The target is an endonuclease from Flavobacteriaceae, possibly a single domain of it.

Target sequence: MTQSKSSSFIIYKAENTQNGFVYVGATKKSIDDRKKDHLKKSKKGKSYAFQNAIATYGAEVFRWEQIDTAVSTNELAKKEKEYILEYNSKEQGYNSDSGGGIQKTVYQYDMLTGVLVNKYSNLTLAGALVDLNKQDLSSVCLSVNKVCKGFYWTYGCYDKFPLAKDKRRKKVAQYTLEGKLIKEFNSVAEASKYSGCNKTSIAKVCREERKTCGGCFWEYL

Starting nanobody, numbered sequentially along the chain: QVQLQESGGGLVQAGGSLRLSCAASGSISSIEYMGWYRQAPGKEREFVAAITSSGSTVYADSVKGRFTISRDNAKNTVYLQMNSLKPEDTAVYYCAVAEGVYSNSPYWGQGTQVTVSS

The predicted pose of the binder on its target:
């Protein structure tokens, strides 16, 4: 198997044929080159579980197999975590953690324009900018809103970050039961605050899933 | 409620310098983000520079090396030192601030005109 593109990644497993224990790994290199890296490290003394297993059982005991590919480092890290869970290779195998050994690129977008302003090779470097540890910044990257300190933070690479236009802000109109306009609002959230009605109830009236809310009719504009 | 007062705009010759200021006032608990944006006629508003409460800075590629953002946390004021100005820097410059760490609802200034003549 040969690599043809710089953004292509290989996900592989190395199975110990004597006990069935698995190492899940990821690489930009060929599997053969990655084997050589693991073998070199296994001879150096202080090592991780897989390299100790190679030293203990011998390299010839392991069967190496490509199991997937990825087109970005972020996809690779996600898939690696999924396979480590699938093979239980952290708890009953040779993976020292839940995956993501290849650095996740973190992208920073200006919150107001969506323009990419920086990228970082890892969460620790990105977190230094916003004075957050990597766990907190990872939570931001995985959150729905992705906002921290004036920026969007994500593992996704975009030409321009999709601004949260569709999270808004359908305008909503409130009417009396006689059909007279009471007030227009820029969002269901604003209407909820003004009227005291639950956001979900107002939205259901607007979608015609409910007749009224708070003694009023409601329509999207 | 936060109010922003921008100052320091004006007309300047190419190669010249200007220093913009933006002071935030009102009911302010904590300003985590202060930034400068600009909008030329017929163009979208674009990012220029930002500074976090910890002092970390970010610049648009078009202004790196020429513009310097700074802030005075005691005065809730952000500054933009603009050196080596070019005609393409001509725009209305807007200050924006965000109060909370996770806020996506910034306050905007009214804008100050910067005109760079060739």
């Amino acid at each position: 198997m040969t690599q043809s593109k710089s953004s292509s990644f290989i996900i592989y497993k190395a199975e110990n044929t004597q006990n069935g224990f698995v190492y899940v790994g990821a690489t930009k290199k060929s599997i053969d080159d990655r084997k050589k890296d693991h073998l070199k490290k296994s001879k150096k003394g202080k090592s991780y579980a897989f390299q100790n297993a190679i030293a203990t059982y011998g390299a010839e005991v392991f069967r190496w197999e490509q199991i997937d590919t990825a087109v970005s480092t972020n996809e690779l890290a996600k898939k690696e975590k999924e396979y480590i869970l699938e093979y239980n290779s952290k708890e009953q195998g040779y993976n020292s953690d839940s995956g993501g050994g290849i650095q996740k690129t973190v992208y920073q977008y200006d919150m107001l324009t969506g323009v990419l302003v920086n990228k970082y090779s890892n969460l620790t470097l990105a977190g230094a900018l916003v004075d957050l540890n990597k766990q907190d910044l990872s939570s931001v990257c995985l959150s729905v809103n992705k906002v921290c300190k004036g920026f969007y933070w994500t593992y996704g690479c975009y030409d321009k970050f999709p601004l949260a236009k569709d999270k808004r802000r359908k305008k909503v109109a409130q009417y009396t039961l006689e059909g007279k306009l009471i007030k227009e609002f820029n969002s269901v959230a604003e209407a909820s605050k003004y009227s005291g009605c639950n956001k979900t109830s107002i939205a259901k009236v607007c979608r015609e899933e409910r007749k009224t809310c708070g003694g009023c009719f409601w329509e999207y504009l | 409620q936060v109010q922003l007062q921008e100052s320091g705009g004006g007309l300047v010759q190419a190669g010249g310098s200007l220093r913009l200021s933006c002071a935030a006032s009102g009911s302010i608990s904590s300003i985590e983000y202060m930034g400068w944006y600009r909008q030329a006629p017929g163009k979208e508003r674009e990012f220029v520079a930002a500074i976090t409460s910890s002092g970390s800075t970010v610049y648009a590629d078009s202004v790196k090396g020429r513009f310097t953002i700074s802030r005075d946390n005691a005065k809730n004021t952000v500054y933009l030192q603009m050196n080596s100005l070019k005609p393409e820097d001509t725009a209305v410059y807007y200050c924006a601030v965000a109060e909370g760490v996770y806020s996506n609802s910034p306050y905007w200034g009214q804008g100050t005109q910067v005109t760079v003549s060739s």

Every structure and binding outcome described here is a computational prediction, not a measurement.

## Proline in CDR3

The binder's P106, in CDR3, rests against target L112. What does P106->A do?

Predicted affinity rises, and this mutant becomes the best design so far. A106 keeps the L112 contact and forms a backbone hydrogen bond with target E184, while binder N104 and Y107 reach target N186 and K183, respectively. Proline restricts the backbone and lacks an amide hydrogen, so removing it may let the loop settle more comfortably.

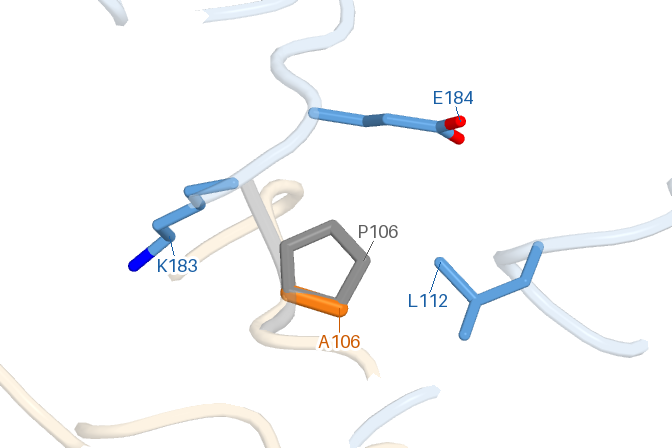
P106->A near target L112, K183 and E184, with the old binder laid onto the new pose, the old side chain gray, the new one orange and target residues blue. The close-ups each come from a single predicted structure, whose polar contacts are dashed; a bond that most other predictions lack is treated as absent in the text.

## A charge at position 103

Binder S103 only grazes target M111 and V147. Does the longer reach of S103->R matter?

Predicted affinity holds steady, so serine stays. Arginine grazes the same pair. The pose shifts, and CDR3 exchanges its hydrogen bonds to target E184 and N186 for bonds to N145, perhaps an even trade.

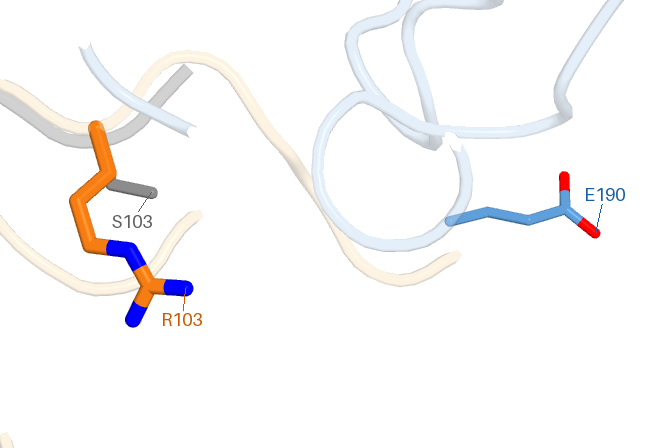
S103->R, shown with target E190.

## The ring at position 102

Binder Y102 lies against target V140 and C148. What follows from the smaller ring of Y102->H?

There is little change in predicted affinity, and tyrosine remains. Histidine replaces the packing with hydrogen bonds to target N145 and the V147 backbone. The loop again loses its bonds to E184 and N186, so these may not be what makes A106 useful.

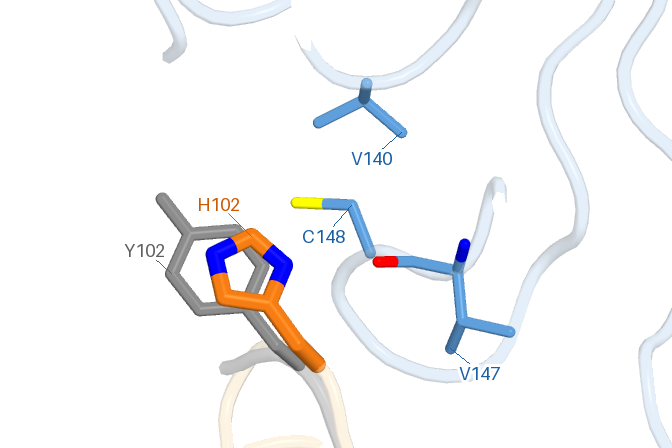
Y102->H beside target V140, V147 and C148.

## Serine or leucine at 105

Binder S105 touches target F185 and hydrogen-bonds to E190. How does the nonpolar substitution S105->L fare?

It leaves predicted affinity about level and is not kept. Leucine finds no lasting contact, and binder N104 lets go of target V147 and N186. This edge of the interface seems to contribute little.

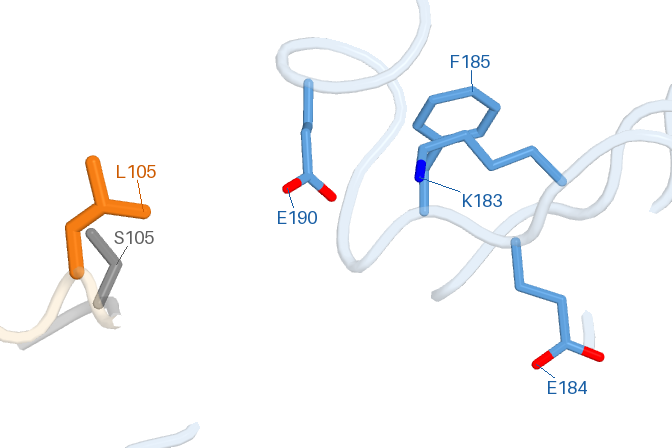
S105->L with target K183, E184, F185 and E190.

## A pair in CDR1 and CDR2

Binder E32 brushes target K149, and binder T52 brushes K149 and F151. What happens with E32->D and T52->I together?

Predicted affinity rises, and both join A106 in the best design so far. D32 lies against K149 and forms a salt bridge with it, while I52 contacts target V130 and K149. Binder A50 and N104 lose some contacts. The shorter acid may meet the lysine's charge better, and isoleucine may suit its hydrocarbon stem, but this mutant cannot separate the two effects.

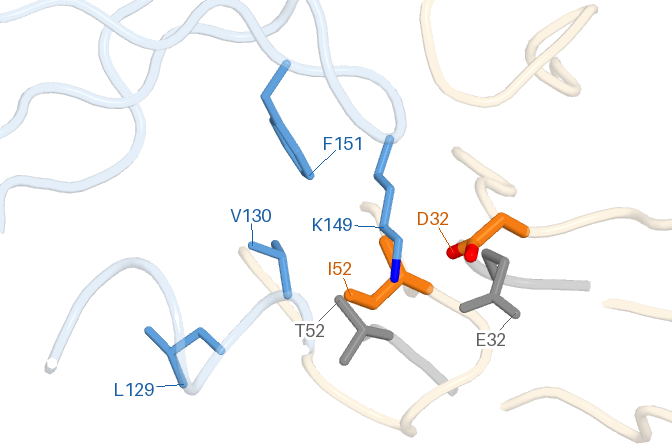
E32->D and T52->I around target L129, V130, K149 and F151.

## Neighbors in CDR3

Binder S103 and N104 both lightly touch target M111 and V147, and N104 also skims L112, Y152 and R168. How does this largely nonpolar patch receive S103->F with N104->V?

Predicted affinity falls sharply, and the pair is dropped. No reliable bound arrangement emerges, so contacts cannot explain the result or assign blame. Two hydrophobic replacements may disturb the loop's shape.

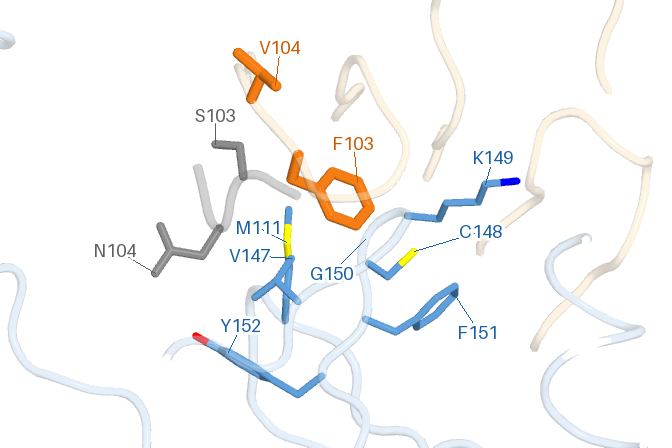
S103->F and N104->V laid onto the earlier design's pose, near target M111, V147 and Y152.

## Position 104 alone

Binder N104 has only those glancing contacts around target M111. What if N104->F is the sole substitution?

Here predicted affinity falls, so asparagine stays. Phenylalanine contacts target M111 and N186, its backbone bonds to N186, and binder Y102 reaches target V140. However, the salt bridge from binder D32 to K149 disappears. Accommodating the ring may cost more elsewhere than it earns locally.

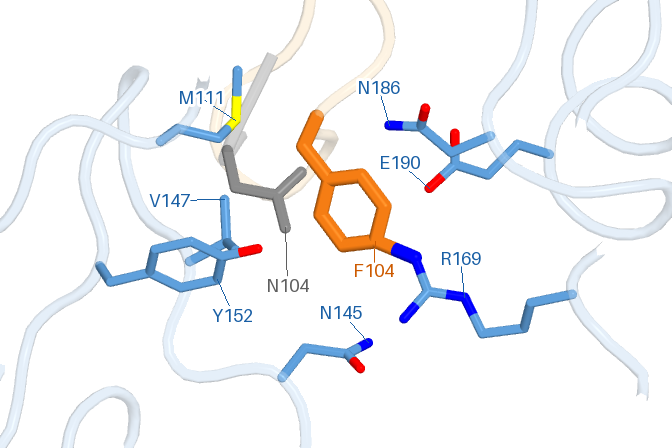
N104->F among target residues including M111, V147, Y152 and N186.

## Charges in CDR3

Binder E99 has no persistent partner, while binder V101 pairs backbone to backbone with target K149. What do E99->R and V101->D do together?

The result is a fall in predicted affinity, and neither is kept. D101 preserves the backbone bond, R99 merely skims target K149 and G150, and binder D32 no longer nestles against K149. Rearranging charges near this lysine may be unfavorable, though either substitution could be responsible.

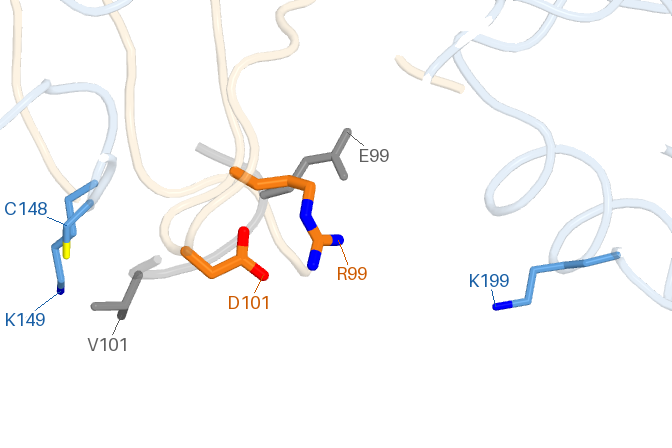
E99->R and V101->D with target C148, K149 and K199.

## The hydroxyl at position 33

Binder Y33, in CDR1, hydrogen-bonds to target D110 and lies across K149, G150 and F151. Does removing its hydroxyl with Y33->F make a difference?

Predicted affinity hardly moves, and tyrosine is retained. Phenylalanine gives up the hydrogen bond but keeps the other contacts, which suggests that the ring does most of the work.

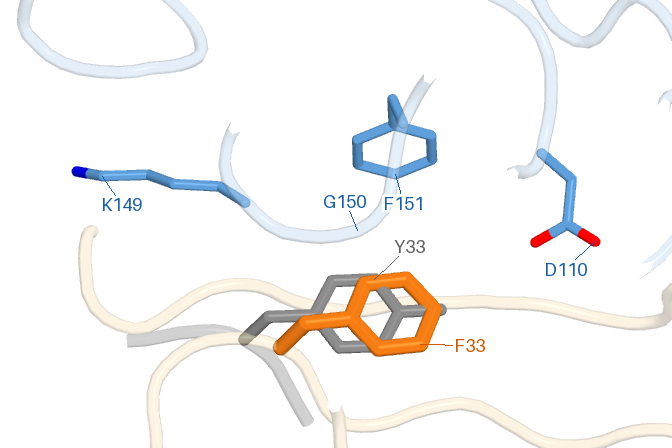
Y33->F against target D110, K149, G150 and F151.

## The base of CDR3

Binder A98 just reaches target M111. What comes of the much larger side chain in A98->Y?

Predicted affinity falls, and alanine stays. Tyrosine meets target M111, L112 and G150, and binder N104 gains contact with M111. These added contacts do not explain the fall, though crowding at the loop's base is one possibility.

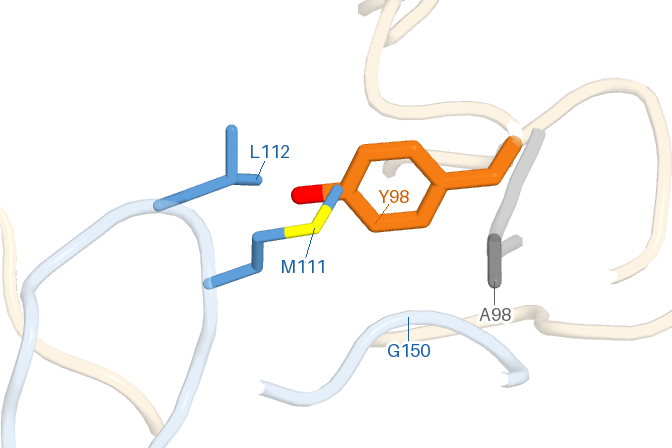
A98->Y beside target M111, L112 and G150.

## Arginine at position 102

In the best design so far, binder Y102 leans on target C148. How does Y102->R compare?

The two are about equal in predicted affinity, so tyrosine remains. Arginine keeps the C148 contact and adds hydrogen bonds to target S143, N145 and the V147 backbone. As with histidine, the new bonds may only repay the cost of displacing water.

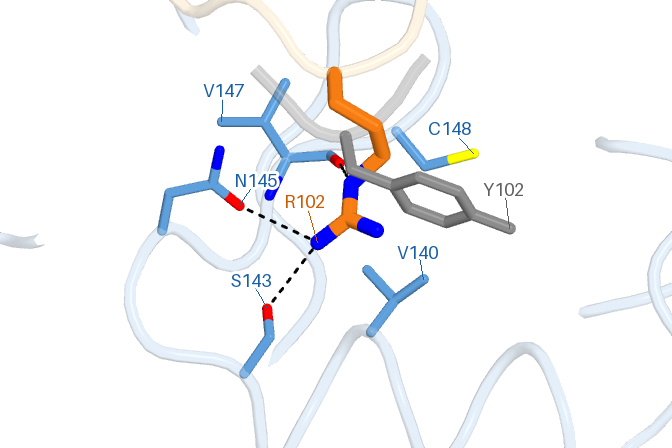
Y102->R with target V140, S143, N145, V147 and C148.

## Two phenylalanines

Binder S54, in CDR2, lightly touches target L129 and D131, while binder Y33 bonds to D110 and covers K149 through F151. What happens when S54->F accompanies Y33->F?

This mutant's predicted affinity falls, and it is set aside. F33 keeps its ring contacts and F54 presses against D131. The pose shifts, giving CDR3 links to target K183, E184 and N186 but breaking the salt bridge between binder D32 and K149. Since Y33->F alone is neutral, suspicion rests on S54->F or the combination, as a nonpolar ring is a poor partner for aspartate.

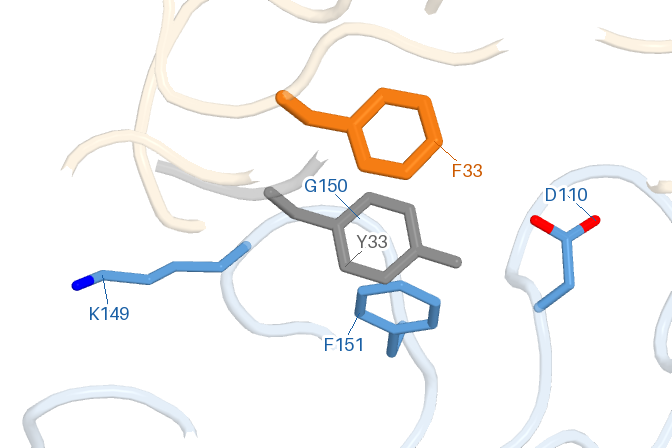
The Y33->F substitution of this pair, with target D110, K149, G150 and F151.

## Positions 33 and 52

Binder I52 sits against target V130 and K149, and binder Y33 still engages D110 and K149 through F151. What about I52->V with Y33->F?

Predicted affinity is essentially unchanged, and the pair is not adopted. F33 behaves as before, while valine only brushes target L129, K149 and F151. Isoleucine's closer fit therefore seems dispensable. That hints at a role for binder D32 in the earlier gain, without proving it.

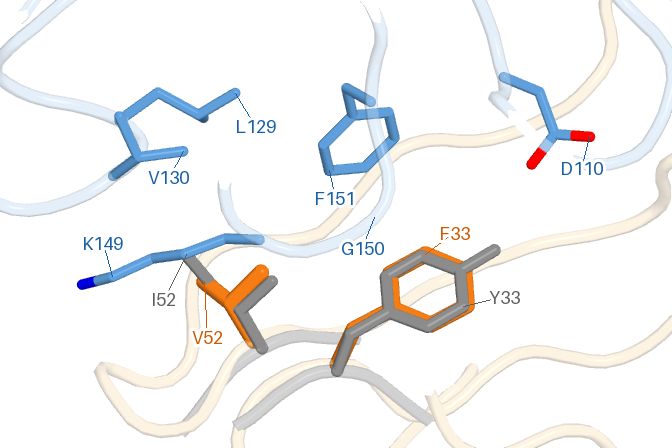
Y33->F and I52->V near target D110, V130, K149 and F151.

## Leucine at position 33

The ring of binder Y33 spans target K149, G150 and F151, with its hydroxyl on D110. What does the aliphatic substitution Y33->L bring?

It brings a fall in predicted affinity, so tyrosine stays. Leucine still touches G150 and F151 but loses D110 and K149. Because phenylalanine loses the D110 bond without penalty, the likelier cause is the missing flat ring against K149.

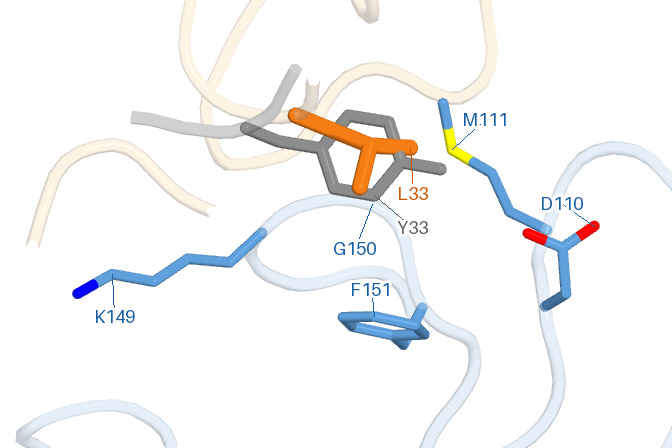
Y33->L with target D110, M111, K149, G150 and F151.

## Size at position 58

Binder V58, in CDR2, contacts target V117 and F151. How does the interface respond to the bulk of V58->W?

Predicted affinity rises greatly, making this the best design so far. Tryptophan keeps both contacts, extends to target Q108 and V130, and hydrogen-bonds with Q108 and Y120. Binder S54 also gains a hydrogen bond to target D131. The broad indole, with its polar nitrogen, probably fills a partly nonpolar, partly polar site that valine cannot span.

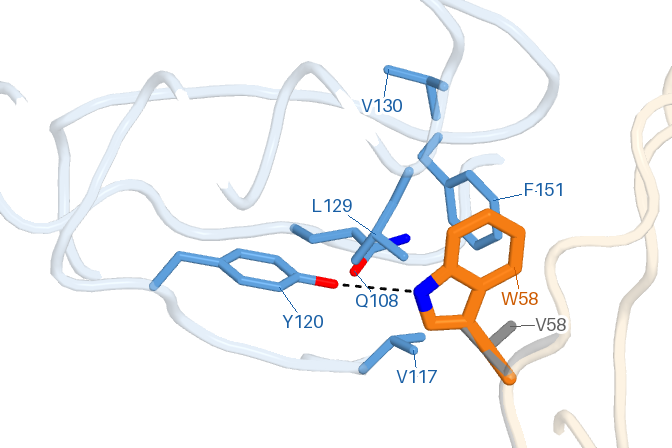
V58->W among target Q108, V117, Y120, V130 and F151, with the old binder laid onto the new pose.

## Glutamine at position 101

Binder V101 rests on target K149 and shares a backbone hydrogen bond with it. Does V101->Q alter the picture?

Predicted affinity stays about where it is, and valine is retained. Glutamine preserves both interactions, plausibly because the bond needs only the backbone and its methylene groups can stand in for valine.

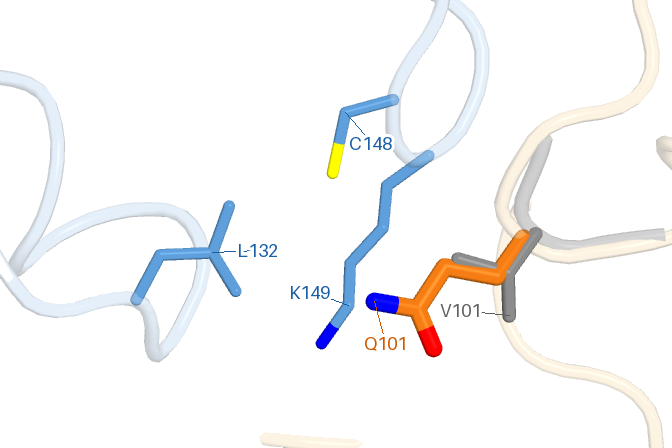
V101->Q beside target L132, C148 and K149.

## What this target wants

The best design overall carries E32->D, T52->I, V58->W and P106->A. Its predicted affinity is far above the starting nanobody's, and its interface is modelled with confidence.

Final sequence: QVQLQESGGGLVQAGGSLRLSCAASGSISSIDYMGWYRQAPGKEREFVAAIISSGSTWYADSVKGRFTISRDNAKNTVYLQMNSLKPEDTAVYYCAVAEGVYSNSAYWGQGTQVTVSS

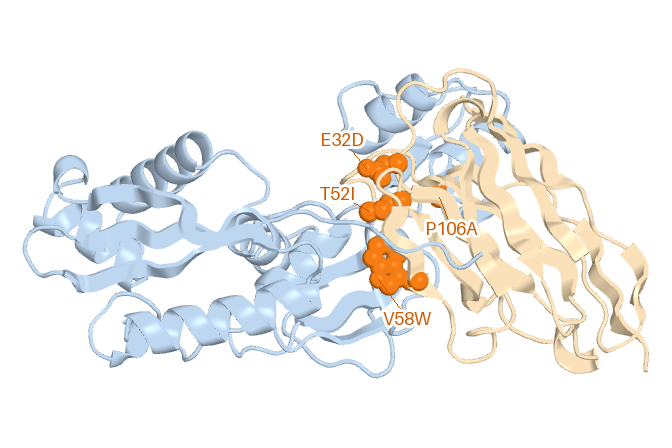
The whole final complex, with the target pale blue, the binder pale orange and the side chains that differ from the start as orange spheres.

The predictions favor tryptophan at binder position 58, spanning target Q108, V117, V130 and F151, and an aromatic ring at 33, with the hydroxyl optional. Around target K149 they favor aspartate at 32 together with a branched nonpolar residue at 52, alongside a backbone bond from valine or glutamine at 101. Alanine is preferred to proline at 106.

The binder's framework supplies further contacts, though no substitution tests them. Y37 and F47 meet target D110, Y37 and W108 meet L112, and E44 pairs with K160.

Binder position 102 accepts tyrosine, histidine or arginine about equally. The predictions disfavor leucine at 33 and bulky rings at 98, 104 and probably 54, as well as the hydrophobic pair at 103 and 104 and the combination of R99 with D101. Added contacts alone do not ensure higher predicted affinity, especially when the binder's hold on target K149 loosens.